Side-chain changes in a nanobody against a Rhodanobacteraceae carrier domain

A phenylalanine set among acidic side chains marks the binding site on the target, a carrier domain-containing protein from Rhodanobacteraceae. All structures and binding effects described here are computed, not measured.

Target sequence: MTEPQSIDAIRDQVFAIIAKQAKIDVATIRNDSTLKDLGVASLDAIEVIFDIEEHFDIHFPDQGTNFDTDTVQHLIDAVVAAQAAGGEGGAQ

Starting nanobody: QGQLVESGGGLVQPGGSLRLSCADAGDISLLIYRAWYRQAPGKERELVARIHRRGRIKYADFVKGRFTISRDNAKSTLYLQMNSLKPEDTAMYYCARRSAVGGNIPYTYWGQGTRVTVSA

Here is the predicted structure of the unmutated complex.
């Protein structure tokens, strides 16, 4: 049985994924940042989506998250919500 | 977006093989991955295999060694070679494409499915 991660741990991992794909210092990322504000190109945003979903073993719902305009905090909240939705049955 | 169309399903005996195909002429400029899923009667749809746009492949634990996902980008076709089939593999098999619509919104497109039946 996999233990849920703390919100702080989820945030740190999301920050690391974004920093890696955007090739920026993780220290420049804030909860109120957007990928667009951080200069993440659309193809790099695609990889952020994939890396987050693979890392957390989740599936963002269709139309639920806009990786261009949503804040990093909203992405963190979306990860938490997706884990809760999938944690009982692992359904997709 | 184009329609995903699966083919190659059928009735096969245990130990047999099938090759599934998926024609997908949709725009792949913002492709995340292509995948095969399956749904057995009374069960939820589950991942069988996926291939990331850069070529990384993941198989579900139940599949390792028996099924192979592959693609032919020139023909816009995804394949699933299924060997050593078992009755437990009986399901509707679906092709899927996950893309970022509008540039940054993840979305999954699904085919109609092709039926695979494994029985004596």
């Amino acid at each position: 049985m996999t233990e849920p991660q703390s919100i702080d741990a989820i945030r740190d991992q999301v920050f690391a994924i974004i920093a890696k794909q955007a090739k920026i210092d993780v220290a420049t990322i804030r909860n109120d940042s957007t990928l667009k504000d951080l200069g993440v190109a659309s193809l790099d945003a695609i990889e952020v989506i994939f890396d987050i979903e693979e890392h957390f073993d989740i599936h963002f719902p269709d139309q639920g998250t806009n990786f261009d305009t949503d804040t990093v905090q909203h992405l963190i909240d979306a990860v938490v919500a997706a884990q809760a939705a999938g944690g009982e049955g692992g359904a997709q | 977006q184009g329609q995903l169309v699966e083919s190659g399903g059928g009735l096969v005996q245990p130990g047999g093989s099938l090759r599934l195909s998926c024609a997908d002429a949709g725009d792949i400029s913002l492709l995340i991955y292509r995948a095969w899923y399956r749904q057995a009667p009374g069960k939820e749809r589950e991942l069988v295999a996926r291939i990331h746009r850069r070529g990384r492949i993941k198989y579900a634990d139940f599949v390792k060694g028996r099924f192979t996902i592959s693609r032919d980008n020139a023909k816009s076709t995804l394949y699933l070679q299924m060997n050593s089939l078992k009755p437990e593999d009986t399901a509707m098999y679906y092709c899927a494409r996950r893309s970022a619509v509008g540039g940054n919104i993840p979305y999954t497109y699904w085919g109609q499915g092709t039926r695979v039946t494994v029985s004596a």

Numbering is sequential along each chain, not by antibody convention. The phenylalanine, F50, shares a helical stretch of the target with I46, I49, E53 and E54, followed by a loop region spanning D57 to D68. The binder's CDR1 and CDR2 face the helix, and CDR3 lies mainly along the loop. Each candidate is built from and compared with the baseline, the best design so far.

The first candidate changes A to L at position 100 and P to L at 106, both in CDR3, and is predicted to bind more strongly than the start. A100 only grazes target I46 and I49, whereas L100 packs against both and F67. L106 keeps proline's contact with target I49, trades F67 for F60 and forms a backbone hydrogen bond with Q63. Added nonpolar bulk and a freed backbone amide may both help, and both changes enter the baseline.

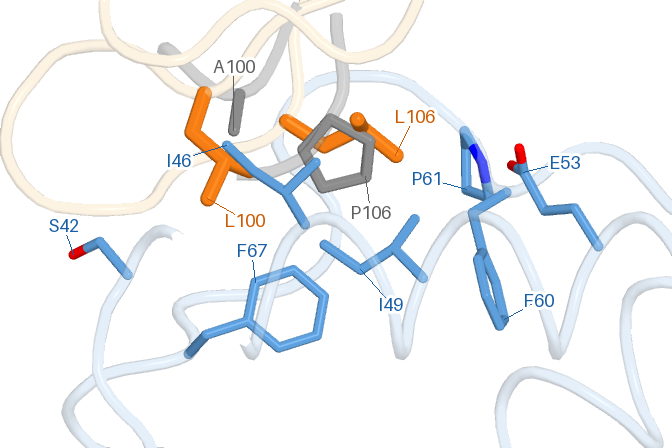
P106L and A100L near target I46, I49, F60 and F67, with old side chains gray, new ones orange and target residues blue. These views use one predicted model apiece and draw its polar contacts as dashes; the description keeps to bonds found in a majority of the models.

The computed effect of changing Y to M at position 33, R to S at 98 and L to Y at 100 is strongly negative. In the baseline, Y33 rests on target F50, L100 meets the two isoleucines, and R98 forms salt bridges with E53 and D62. Serine cannot replace that charge, but no reliable pose emerges to confirm a cause.

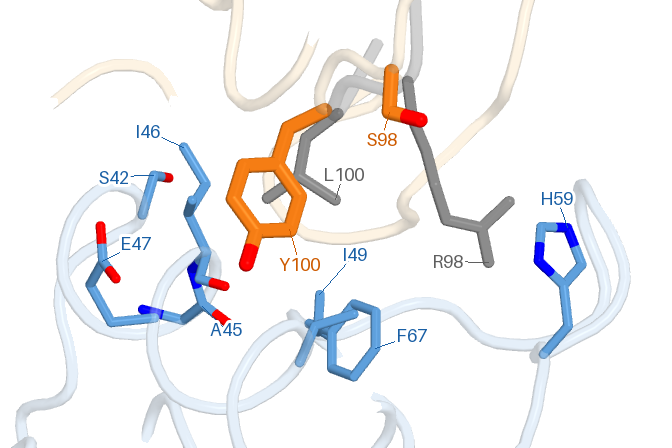
L100Y and R98S, laid onto the baseline pose, near target I46, I49, H59 and F67.

The expected effect of I to L at position 32, in CDR1, is stronger binding, and the change is kept. Leucine retains target I46 and I49 but leaves F50 in this model. Binder G103 gains a hydrogen bond to target N66, while binder R50 and Y107 lose some packing. These mixed shifts do not clearly explain the gain.

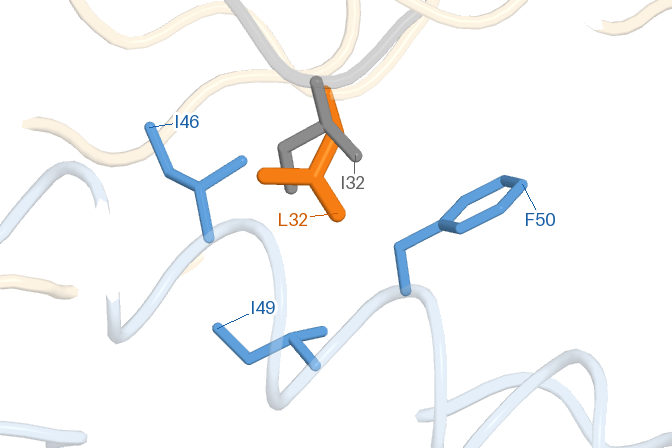
I32L beside target I46, I49 and F50.

Changing R to F at position 98, I to L at 105 and L to S at 106 is predicted to leave the binder holding far less tightly. The candidate cannot be placed with confidence. It removes both the charge paired with target E53 and D62 and the leucine resting on F67, so either loss could contribute.

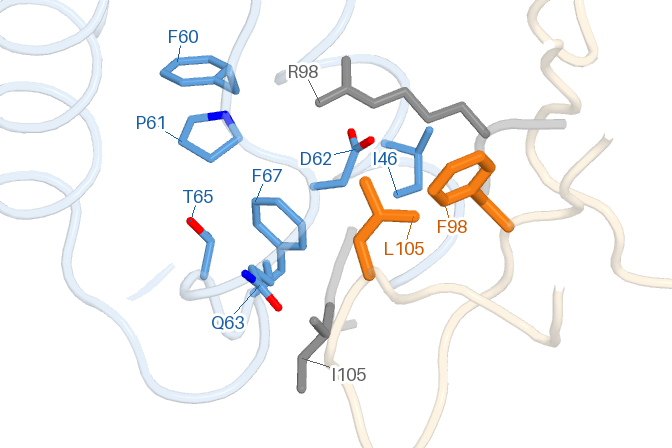
I105L and R98F near target F60, D62, Q63 and T65.

With R to K at position 98 and Y to R at 107, modelled engagement fades. Lysine keeps the bonds to target E53 and the F60 backbone but loses D62 and H59, perhaps because one amine cannot span as many partners as arginine's guanidinium. R107 also gives up tyrosine's packing on target Q63, so neither change alone can be blamed.

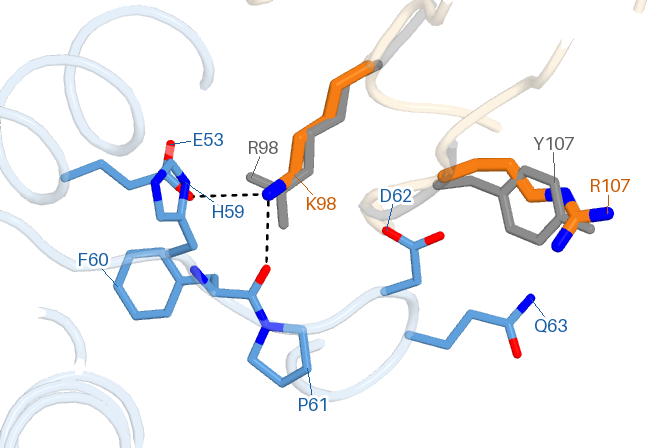
R98K and Y107R near target E53, H59, D62 and Q63.

The candidate with G to D at position 102 is predicted to bind about as strongly as the baseline, which stays in place. Neither residue makes a lasting target contact from this part of CDR3.

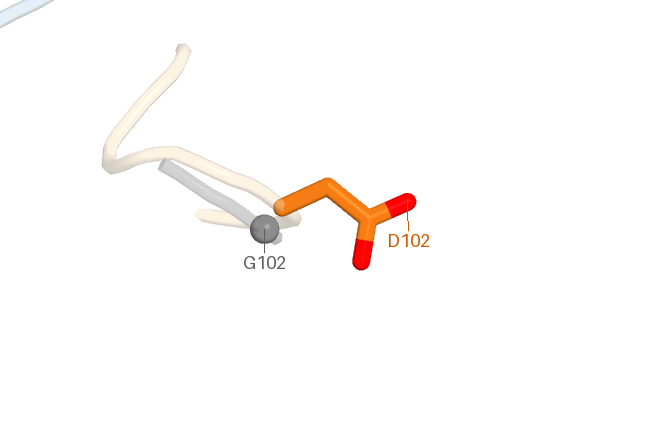
G102D, with no target residue close enough to be drawn.

The predicted effect of L to A at position 106 is strongly negative. The backbone hydrogen bond to target Q63 survives, but packing on F67 disappears. Elsewhere, binder R50 loses its salt bridge to target E54, and binder Y33 gains a hydrogen bond to target H59. This single change suggests that backbone pairing is not enough without leucine's nonpolar bulk.

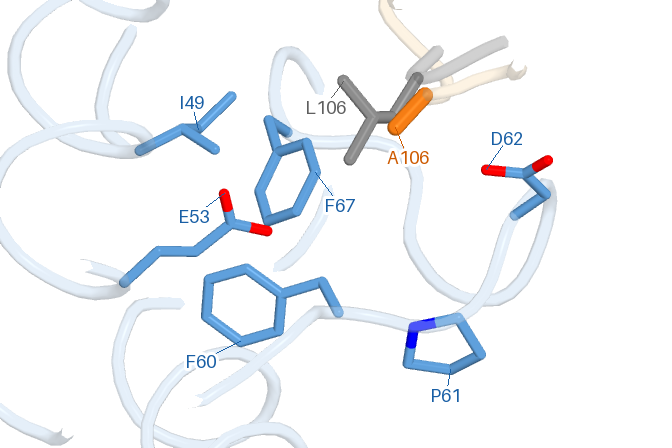
L106A near target I49, F60 and F67.

Changing L to S at position 30, L to Y at 32 and R to F at 98 is expected to make binding much weaker. The two baseline leucines cover target S42, L43, I46 and I49. Disturbing that cover while removing the arginine's charge is plausibly costly, though the new contacts cannot be reliably modelled.

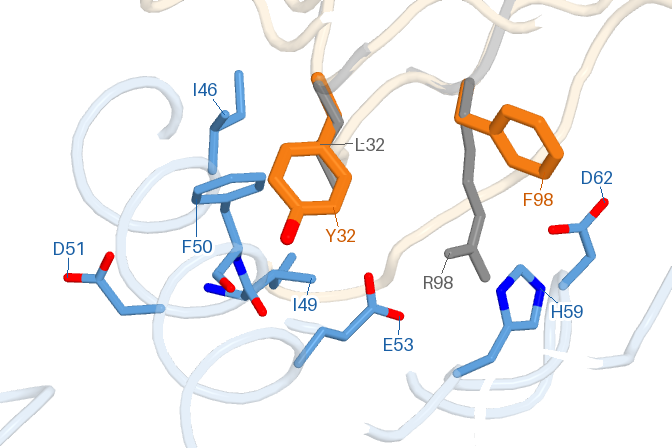
R98F and L32Y, laid onto the baseline pose, near target I46, F50, E53 and D62.

Changing I to Q at position 105 leaves the binder less tightly attached in the prediction. Isoleucine packs against target Q63 and N66, while glutamine only brushes them and T65. Although these neighbors are polar, they seem to suit a nonpolar packing partner better than a flexible amide.

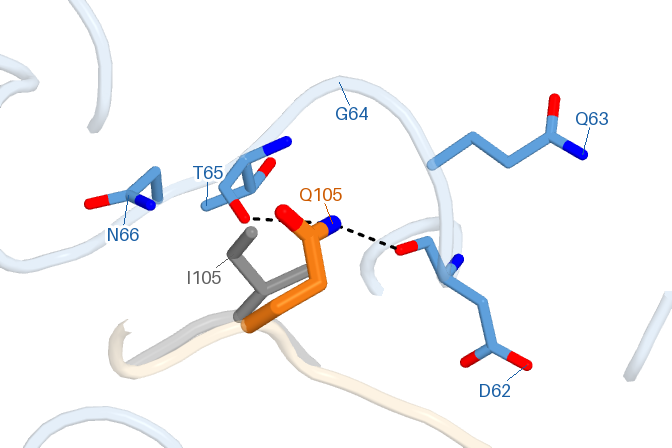
I105Q beside target Q63, T65 and N66.

With I to L at position 105 and T to N at 108, computed engagement falls sharply. L105 keeps target N66 but loses Q63, and N108 merely rests against target D62, where T108 makes hydrogen bonds. Binder N104 also stops packing on target F67. Together these losses probably loosen CDR3 along the loop.

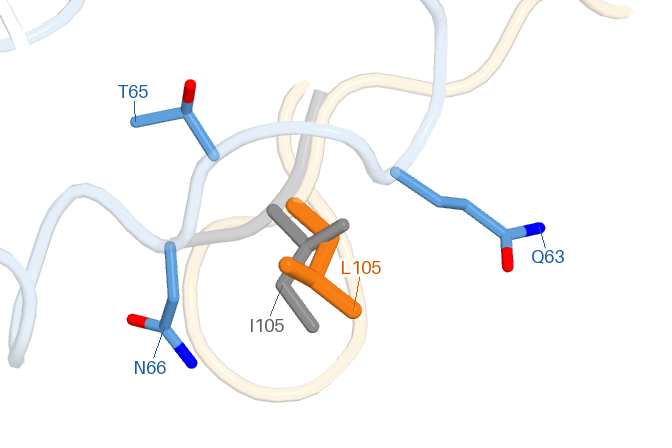
I105L beside target Q63, T65 and N66.

The candidate combining G to D at position 102, N to T at 104 and I to F at 105 is predicted to bind more strongly, and becomes the baseline. D102 still has no steady partner. T104 keeps the backbone pairing with target F67 and contact with D68, adding N66 but giving up a hydrogen bond to S42 and packing on F67, which binder L100 now contacts. F105 reaches target T65 as well as Q63 and N66. Its broad ring may fit the loop better, though the changes are not separated here.

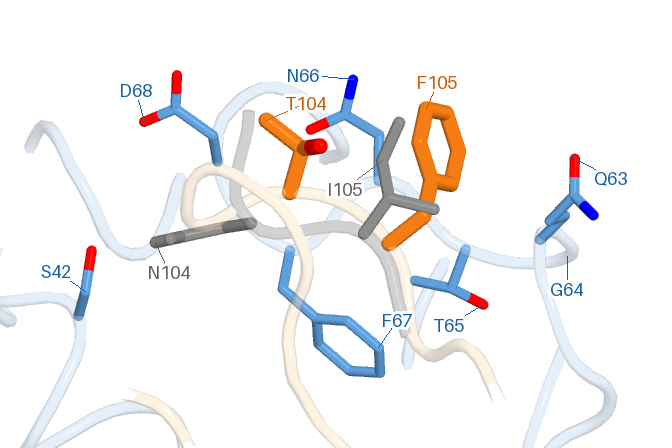
N104T and I105F along target Q63 to D68.

The modelled effect of L to P at position 31, Y to R at 33 and Y to R at 107 is strongly negative. P31 gains packing on target L43 and I46, and R33 reaches F50 and pairs with E53. However, binder L30 loses its hold on the helix, and R107 only skims target Q63, where tyrosine packs. The losses apparently outweigh the new contacts.

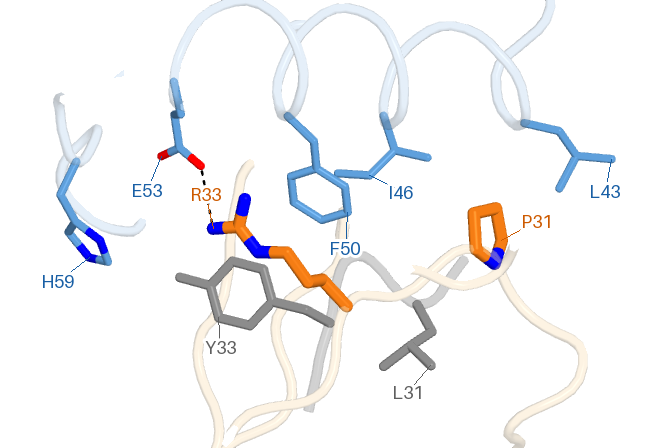
Y33R and L31P near target L43, I46, F50 and E53.

The expected effect of F to L at position 105 is much weaker binding. Leucine retains target Q63 and N66 but misses T65, and binder L30, L32 and L100 each lose some packing. Made alone, this change supports a role for the ring that a smaller hydrophobic side chain cannot fill.

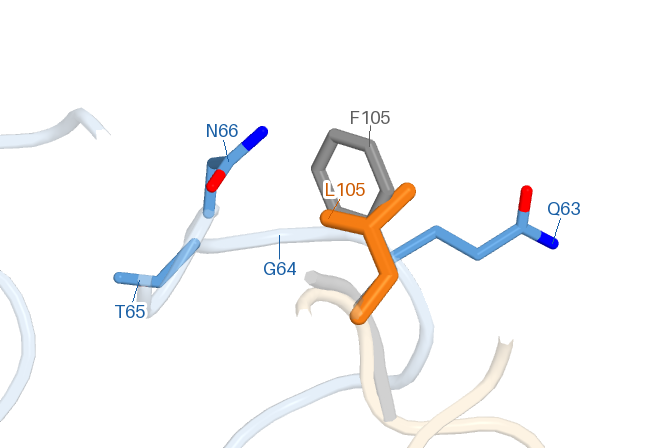
F105L beside target Q63, G64, T65 and N66.

Changing L to Y at position 32, F to L at 105 and L to G at 106 is predicted to leave binding far looser. Y32 gains a hydrogen bond to target E53 but loses I49. Positions 105 and 106 keep only glancing contacts, and binder L30 loses its helix packing. Glycine's flexibility and lack of a side chain may help unseat CDR3.

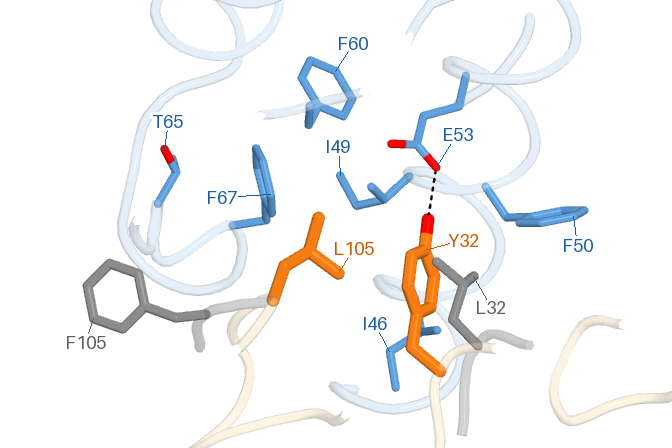
F105L and L32Y near target I49, F50, E53 and T65.

With L to I at position 100, T to S at 104 and F to I at 105, predicted engagement drops steeply. S104 preserves threonine's contacts, but I100 loses target I49 and F67, and I105 loses T65 and N66. Poorer reach by the two isoleucines is a plausible cause.

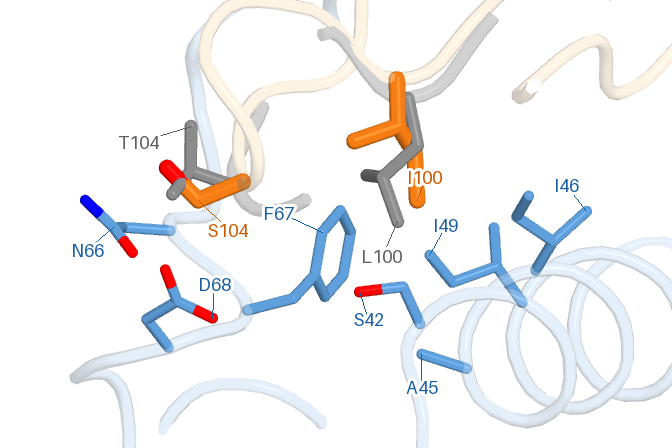
T104S and L100I near target I46, I49, N66 and F67.

The candidate with R to N at position 54, in CDR2, is computed to bind about as strongly as the baseline and is not adopted. Arginine packs against target E47 and asparagine hardly reaches it, suggesting that this contact contributes little.

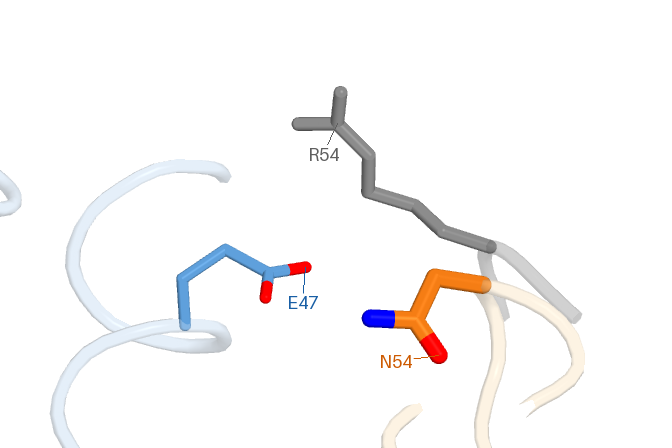
R54N beside target E47.

The best design overall is the eleventh candidate, carrying L32, L100, D102, T104, F105 and L106. It is predicted to bind far better than the start, with moderate confidence in the modelled interface.

Final sequence: QGQLVESGGGLVQPGGSLRLSCADAGDISLLLYRAWYRQAPGKERELVARIHRRGRIKYADFVKGRFTISRDNAKSTLYLQMNSLKPEDTAMYYCARRSLVDGTFLYTYWGQGTRVTVSA

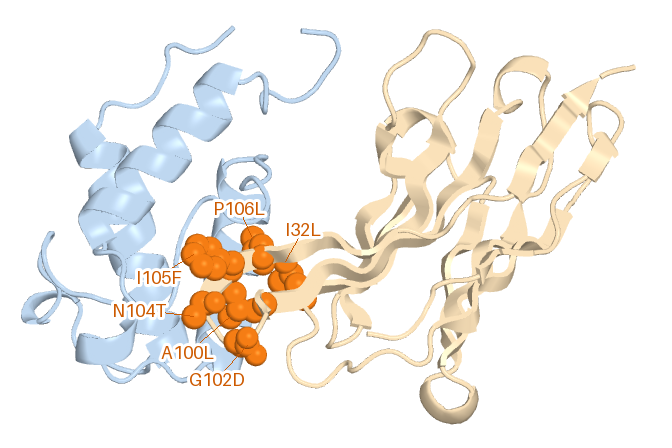
The final complex, with the target pale blue, the binder pale orange and side chains that differ from the start as orange spheres.

The predictions favor a binder that covers the target's nonpolar patch of L43, I46, I49, F50 and F67 with leucines at positions 30, 32, 100 and 106. Along the target loop, they favor phenylalanine at 105, with backbone pairing from 104 and 106. Single changes support L32, F105 and L106 most directly. Combined changes also suggest keeping R98 between target E53 and D62, Y107 against Q63, and T108 hydrogen-bonded to D62, while binder positions 54 and 102 tolerate the replacements tried. The predictions argue against shrinking 106, placing a smaller or polar side chain at 105, replacing R98, or trading established packing for new polar contacts.